Engineer: The target is a DUF1033 family protein from Bacillaceae, possibly just one domain of it, and the binder is a 72-residue minibinder.

Target sequence: MILYQMKNLVQFIRRIRRCIFMASYSVIRMSGEAEPWWFFSDWEKDITEKMEFTNEKEAFEQFLALVRELSGEYKNRKQKKNTVAFWDEGEKVFCESCDDDLQIYHGLILMDGKDLKVFTNEEKQELQTVMENVVPR

Starting binder: NEEELNILFQKMVEIAKKYGDEKILEKLEKIEVKSPRDALRLYQLLKGSGNMPPEAEEEYEELLDQIMELAQ

A model of the two together, with the target as the first chain:
């Protein structure tokens, strides 16, 4: 009984430590034929990179750094529902069922747990500044 | 529900018939728009044609939003 109780306490402490250090924010990169804001039922198949953070400010700064980086790499950009899409018109993939080419989009998403992060007014303004002022190289 | 989704898909096909070029109209005879993915792909083709005025784009995107809400 004492060994069983000690084993349960160790597992309980590990669960508490896991909850304390569990990532609660994710910066997600996507690539596919859909802009990031549609969230099709299979949207996660287009994820190319997922970075996890426990600190909200660090997550937003990383998101913003990537927005700045992709703004320098791609000619086109659009923001909707706090997600951002980047693309070059020449980057397309053939769709057999369409018998035509589809535009490839590169997306950035910032998640707060399972939901899109709600941006503060300051964060919205910082994002807008990057989106308007950083030009393709 | 499925009946509501089909009504929305039909509205999207009607927009595509109104603003689609000859190539899109020919494709519509061969393909069926029965999923949110089908509707988005049709939208890409319509935008590529260059014949879609801003108000038609707005209407199509509102229908896409409604479809996504119904499909969960």
């Amino acid at each position: 009984m004492i060994l069983y109780q000690m084993k349960n306490l160790v597992q309980f402490i590990r669960r508490i430590r896991r909850c304390i250090f569990m990532a609660s924010y994710s910066v997600i990169r996507m690539s596919g034929e859909a802009e990031p804001w549609w969230f099709f039922s299979d949207w996660e198949k287009d994820i190319t990179e997922k970075m996890e953070f426990t600190n909200e400010k660090e997550a937003f700064e990383q998101f913003l750094a990537l927005v700045r980086e992709l703004s320098g790499e791609y000619k086109n950009r659009k923001q909707k529902k706090n997600t951002v899409a980047f693309w070059d018109e020449g980057e397309k993939v053939f769709c057999e069922s369409c018998d035509d080419d589809l535009q490839i989009y590169h997306g950035l998403i910032l998640m707060d747990g399972k939901d899109l992060k709600v941006f503060t007014n300051e964060e919205k303004q910082e994002l807008q500044t990057v989106m308007e002022n950083v030009v393709p190289r | 529900n499925e009946e509501e989704l089909n009504i929305l898909f039909q509205k999207m096909v009607e927009i595509a018939k109104k603003y689609g070029d000859e190539k899109i109209l020919e494709k519509l005879e061969k393909i069926e728009v029965k999923s949110p993915r089908d509707a988005l792909r049709l939208y890409q083709l319509l935008k590529g044609s260059g014949n879609m005025p801003p108000e038609a784009e707005e209407e199509y995107e509102e229908l896409l939003d409604q479809i996504m809400e119904l499909a969960q």

What is the site like?

Analyst: The target offers an aromatic loop with Trp38 and Phe40, acidic residues including Glu33, Glu35, Asp42 and Asp100, a nonpolar spot around Cys98 and Leu102, and a basic cluster of Lys78, Lys80 and Lys81. The binder meets these mainly through its third and fourth helices. All structures and effects here are computed, and none is confirmed by experiment.

Engineer: The first step edits the binder's Asp21 to Phe, in a loop. What happens?

Analyst: It ranks about the same, so the starting design remains the baseline. Neither side chain makes steady contact with the target, which suggests the new ring has nothing to engage. The binder's Gln44 changes hydrogen-bond partners, with no apparent net effect.

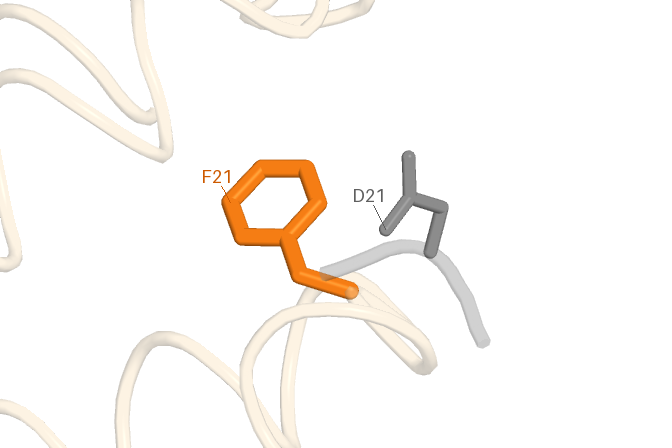
Asp21 to Phe, with the old binder overlaid on the new pose, the old side chain gray and the new one orange; target residues, blue in close-ups, are too distant to appear. Here and below, any dashes link polar atoms that lie close in one sampled model; a bond that most other predictions lack is treated as absent in the text.

Engineer: What about Arg41 to Tyr, in the binder's third helix?

Analyst: That is a poorer predicted binder. Arginine forms a salt bridge with the target's Glu33 while lying against Cys95, Cys98 and Leu102. Tyrosine keeps Cys98 and Leu102 but loses the rest. The position seems to benefit from a flexible chain with a positive tip.

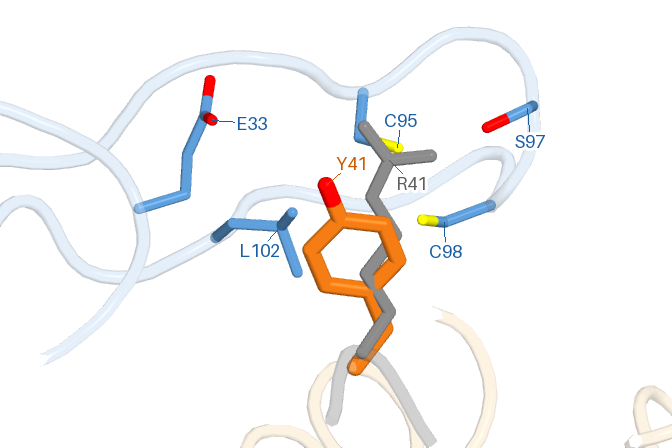
Arg41 to Tyr, with target Glu33, Cys95, Ser97, Cys98 and Leu102.

Engineer: And Arg37 to Met, in the same helix?

Analyst: The ranking holds steady, and the edit is not kept. Arginine pairs with the target's Glu33 and Asp42 and rests on Phe40, but also sits near the like-charged Lys45. Methionine retains only Phe40. Losing the repulsion may offset losing the salt bridges, or the ring contact may be what matters.

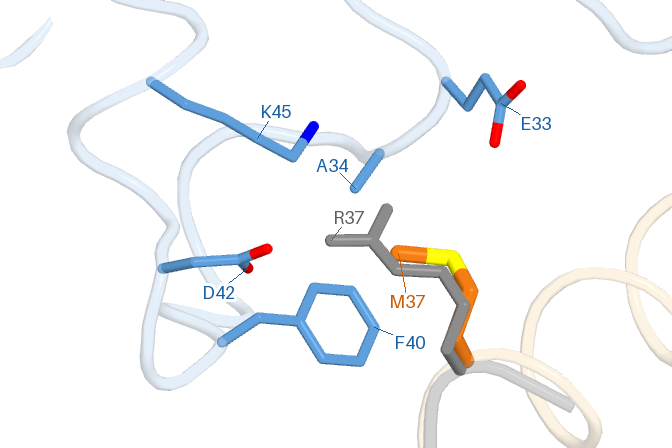
Arg37 to Met, with target Glu33, Ala34, Phe40, Asp42 and Lys45.

Engineer: How does Gln44 to Lys fare, further along that helix?

Analyst: It is computed to be unfavorable. Glutamine hydrogen-bonds to the target backbone at Glu33 and Gln103 and touches Leu102. Lysine reaches Glu35 and Tyr105 instead, and the binder's Lys47 loses its own salt bridge to Glu35. The new charge may merely displace an existing partner while abandoning Leu102.

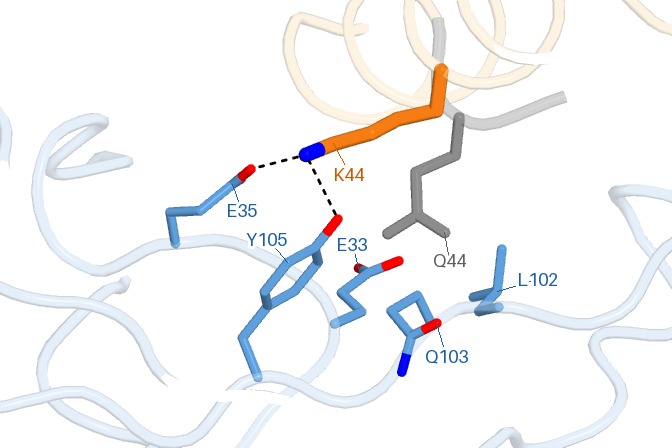
Gln44 to Lys, with target Glu33, Glu35, Leu102, Gln103 and Tyr105.

Engineer: What does Lys27 to Tyr do in the binder's second helix?

Analyst: Predicted binding is essentially unchanged, so the baseline stays. Lysine hydrogen-bonds to the target backbone at Cys98 and Asp99 and pairs with Asp100. Tyrosine instead leans against Ser97 and Cys98. The binder's Lys23 picks up contacts with Asp99 and Asp100, which may compensate.

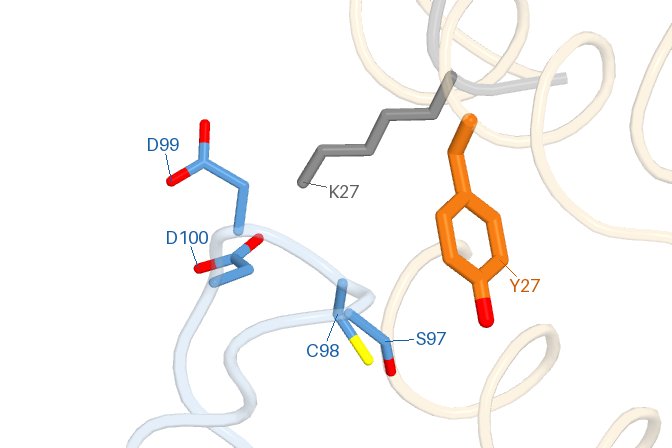
Lys27 to Tyr, with target Ser97, Cys98, Asp99 and Asp100.

Engineer: Suppose the binder's Arg37 goes to Lys.

Analyst: It ranks level with the baseline and is set aside. Lysine keeps the target's Phe40 and the salt bridge to Asp42, but not the one to Glu33. Arginine, methionine and lysine all offer Phe40 a long, flexible chain, so charge appears optional here.

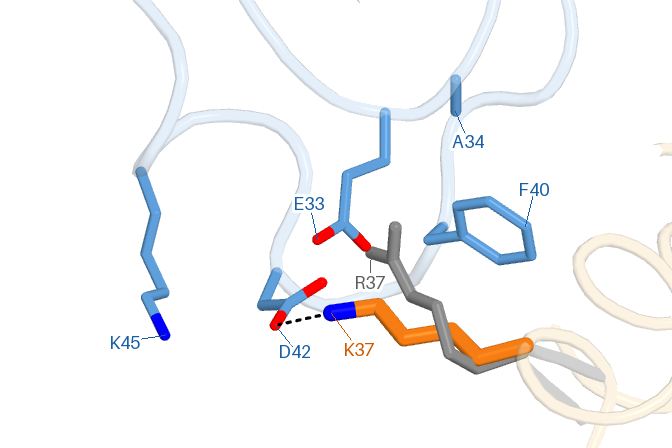
Arg37 to Lys, with target Glu33, Ala34, Phe40, Asp42 and Lys45.

Engineer: What comes of Gln44 to Thr in the binder?

Analyst: This is a better predicted binder, and it becomes the baseline. Threonine gives up glutamine's backbone hydrogen bonds but stays against the target's Leu102 and Gln103. The binder's Leu45 now reaches Leu102 too, and its Arg37 no longer sits close to the target's Lys45. Taken with the lysine result, this suggests that a compact residue lets the helix settle against Leu102.

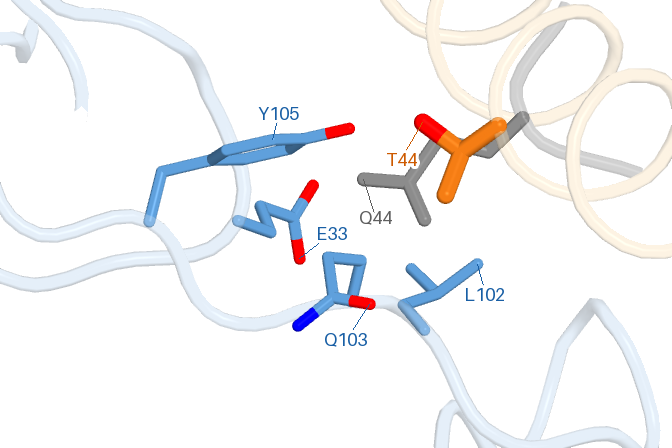
Gln44 to Thr, with target Glu33, Leu102, Gln103 and Tyr105.

Engineer: With Thr44 in place, what about Glu61 to Lys, in the binder's fourth helix?

Analyst: It is far less likely to bind, by the model. In the baseline, glutamate forms salt bridges with the target's Lys78 and Lys80. Lysine finds no steady partner, and the pose shifts, with the binder's Lys23 and Lys27 losing Asp100 across the site. Putting a positive charge by a basic cluster plausibly costs an attraction and adds a repulsion.

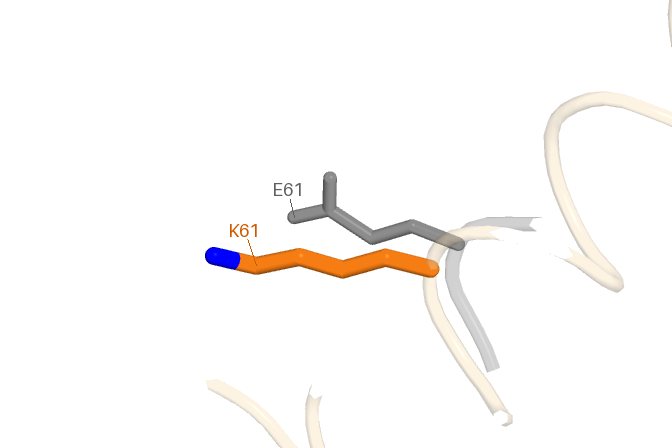
Glu61 to Lys, with the old binder overlaid on the new pose and no target residue near enough to draw.

Engineer: And Leu45 to Tyr, in the binder's third helix?

Analyst: The edit is expected to reduce affinity sharply. Leucine nestles against the target's Asp100 and Leu102, whereas tyrosine only grazes Asp100. The salt bridge from the binder's Lys23 to Asp100 also disappears. The ring is probably too bulky to sit where leucine does.

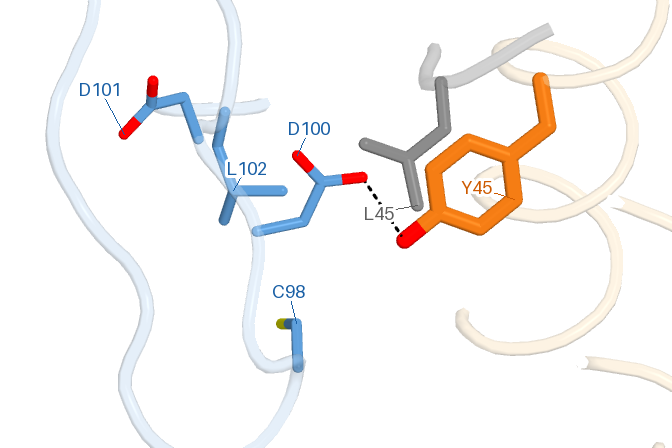
Leu45 to Tyr, with target Cys98, Asp100, Asp101 and Leu102.

Engineer: Where does the binder's Glu61 to Phe land?

Analyst: Far lower in the ranking. The ring does find contacts, with the target's Trp37, Trp38, Lys80 and Lys81. But glutamate's salt bridges are gone, as is the one between the binder's Asp65 and the target's Lys80. Added nonpolar contact apparently cannot replace charge pairing here.

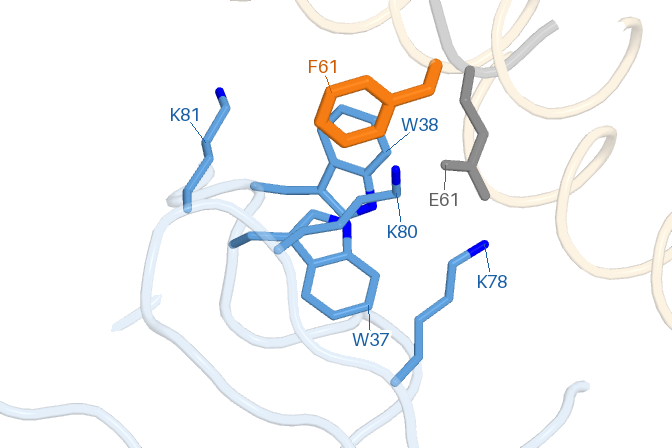
Glu61 to Phe, with target Trp37, Trp38, Lys78, Lys80 and Lys81.

Engineer: What about Leu40 to Ile, in the binder's third helix?

Analyst: The design ranks lower. Leucine touches the target's Ala34, Trp38 and Phe40, while isoleucine keeps the aromatics but misses Ala34. Isoleucine branches right beside the backbone, which may fit awkwardly here, though the contacts alone don't establish a cause.

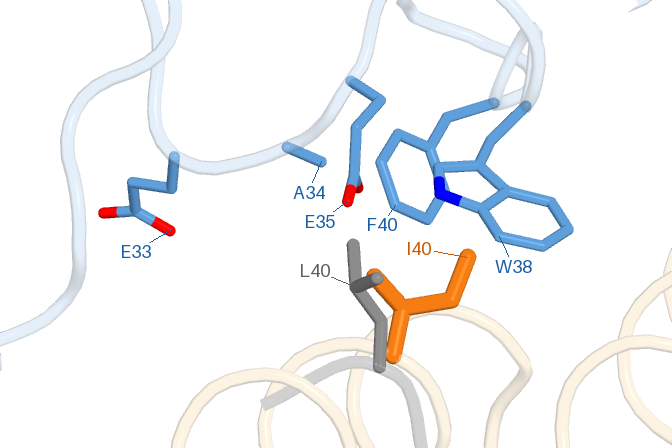
Leu40 to Ile, with target Glu33, Ala34, Glu35, Trp38 and Phe40.

Engineer: How about Pro36 to Leu, near the start of that helix?

Analyst: It is computed to be strongly unfavorable. Both residues touch the target's Phe40, but after the edit the binder's Met68 loses that ring and its Leu40 loses the target's Ala34. Proline's compact, rigid shape may set up the helix start and leave room for its neighbors around the aromatic loop.

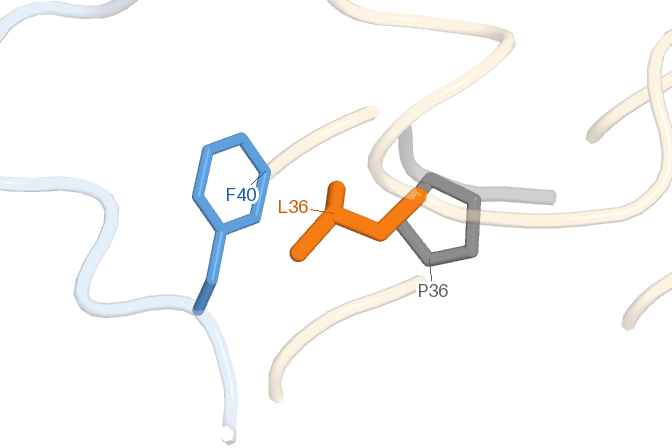
Pro36 to Leu, with target Phe40.

Engineer: What is the result of the binder's Leu45 to Val?

Analyst: A much poorer predicted binder. Valine still touches the target's Asp100 but falls short of Leu102, and the binder's Lys23, Lys27 and Arg41 lose polar contacts along that stretch. Both the larger tyrosine and the smaller valine lose Leu102, so leucine's particular reach and shape seem to matter.

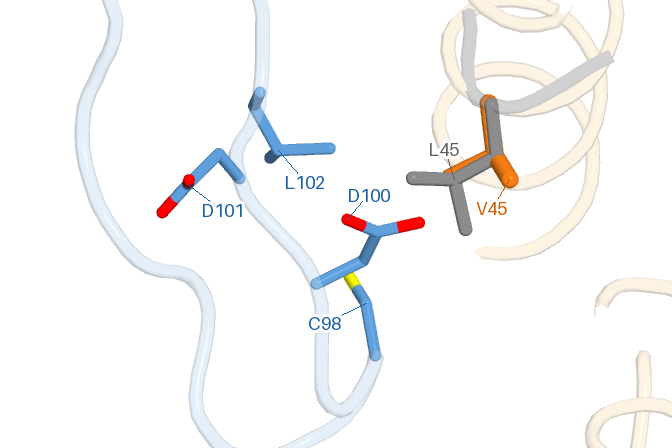
Leu45 to Val, with target Cys98, Asp100, Asp101 and Leu102.

Engineer: And the binder's Glu61 to Leu?

Analyst: Predicted affinity falls steeply. Leucine gives up the salt bridges to the target's Lys78 and Lys80 and makes no lasting contact in return. Positive, aromatic and aliphatic replacements all rank far lower, so the likeliest shared cause is removal of the negative charge.

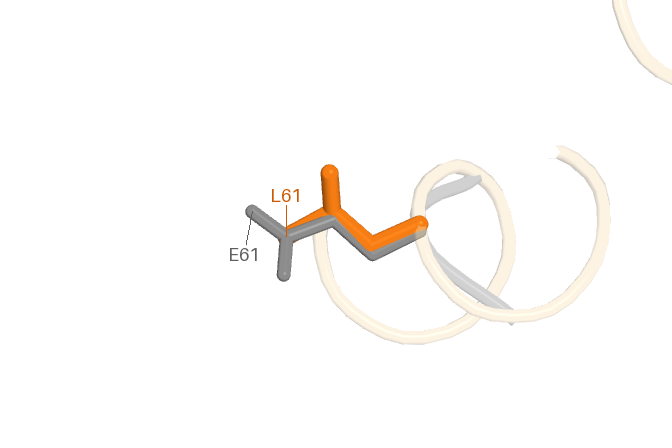
Glu61 to Leu, with the old binder overlaid on the new pose and no target residue within drawing range.

Engineer: What does Leu64 to Ala do in the binder's fourth helix?

Analyst: By the model, binding becomes much less likely. Alanine still touches the target's Trp38, as leucine does, but a methyl group can cover far less of a tryptophan. The binder's Leu40 also slips off the target's Ala34. The bulk at position 64 probably helps fill the nonpolar cluster around Trp38.

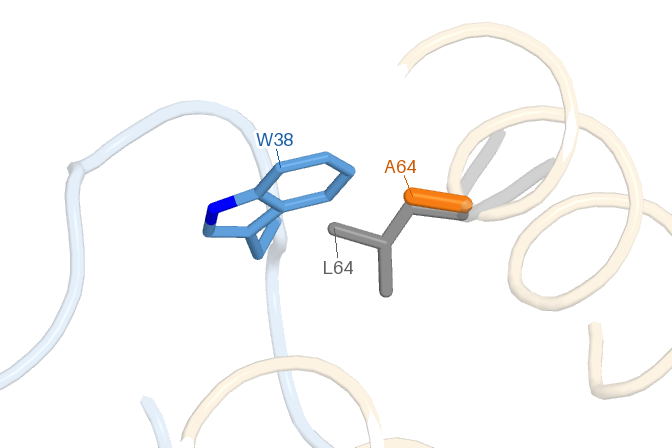
Leu64 to Ala, with target Trp38.

Engineer: And Met68 to Ile, a turn further along?

Analyst: That is expected to enhance affinity, and it joins Thr44 in the baseline. Both side chains lie against the target's Trp38 and Phe40. Elsewhere, the binder's Arg37 gains a salt bridge to Asp46 but again nears the target's Lys45, and other contacts are traded. Those exchanges give no clear explanation, though the stiffer isoleucine may fit the rings more snugly.

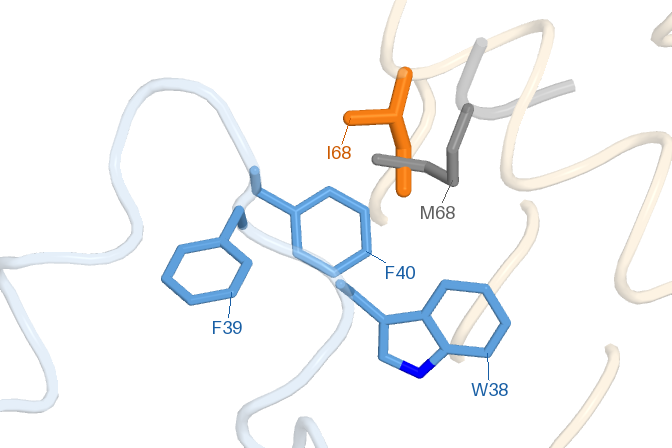
Met68 to Ile, with target Trp38, Phe39 and Phe40.

Engineer: On that baseline, how does the binder's Lys27 to Arg do?

Analyst: It is computed to be unfavorable, despite keeping the charge. Lysine hydrogen-bonds to the target backbone at Cys98 and Asp99 and touches Asp100. Arginine moves to the Ser97 backbone and rests against Cys98. Tyrosine makes a similar move on the starting design without penalty, so the move alone is no explanation. Lys23 gains contacts only in the tyrosine case, which might account for the difference.

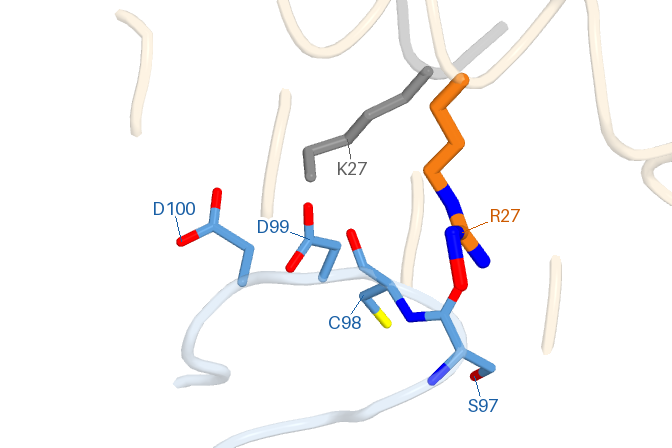
Lys27 to Arg, with target Ser97, Cys98, Asp99 and Asp100.

Engineer: What about the binder's Leu40 to Ala?

Analyst: The ranking hardly moves, and leucine stays. Alanine keeps the target's Phe40 while losing Ala34 and Trp38. So the missing Ala34 contact cannot by itself explain isoleucine's lower rank. This position may tolerate less bulk more readily than a different branching, although the two edits have different baselines.

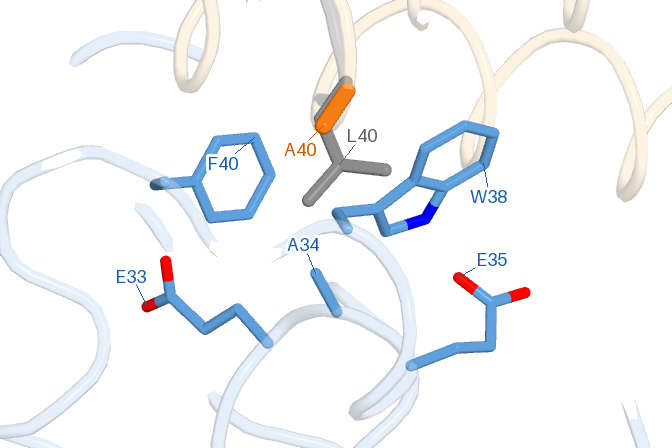
Leu40 to Ala, with target Glu33, Ala34, Glu35, Trp38 and Phe40.

Engineer: Which design comes out best overall?

Analyst: The one carrying Gln44 to Thr and Met68 to Ile. It ranks higher than the start, and its interface is predicted with confidence.

Final binder: NEEELNILFQKMVEIAKKYGDEKILEKLEKIEVKSPRDALRLYTLLKGSGNMPPEAEEEYEELLDQIIELAQ

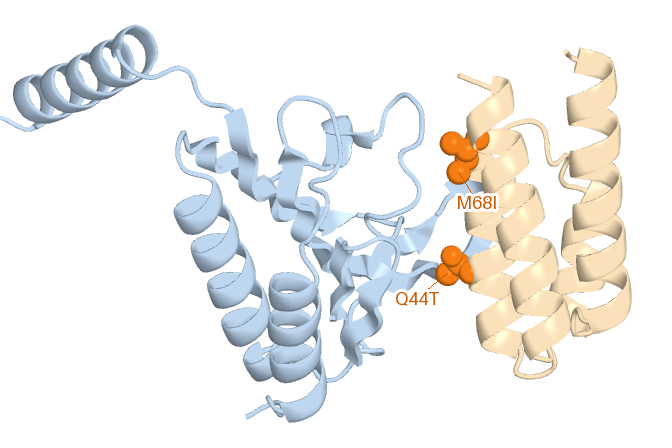
The whole final complex, with the target pale blue, the binder pale orange, and the changed side chains, Thr44 and Ile68, as orange spheres.

Engineer: So what does this target want from a binder?

Analyst: The predictions favor well-fitted nonpolar side chains around the target's Trp38 and Phe40, supplied by the binder's Pro36, Leu64 and Ile68. Against the target's Leu102, they favor a compact threonine at binder position 44 and leucine at 45. They also favor matched charges, above all the binder's Glu61 facing the target's Lys80, along with Arg41 facing Glu33. Binder positions 21 and 37 appear tolerant, position 27 accepts lysine or tyrosine, and position 40 accepts leucine or alanine.

The largest predicted losses come from removing the binder's acid at 61, swapping Leu45 for tyrosine or valine, shrinking Leu64, or replacing Pro36 with leucine. The predictions also argue against tyrosine at 41, lysine at 44, isoleucine at 40 and arginine at 27, so even a conservative edit needs checking against the shape of its site.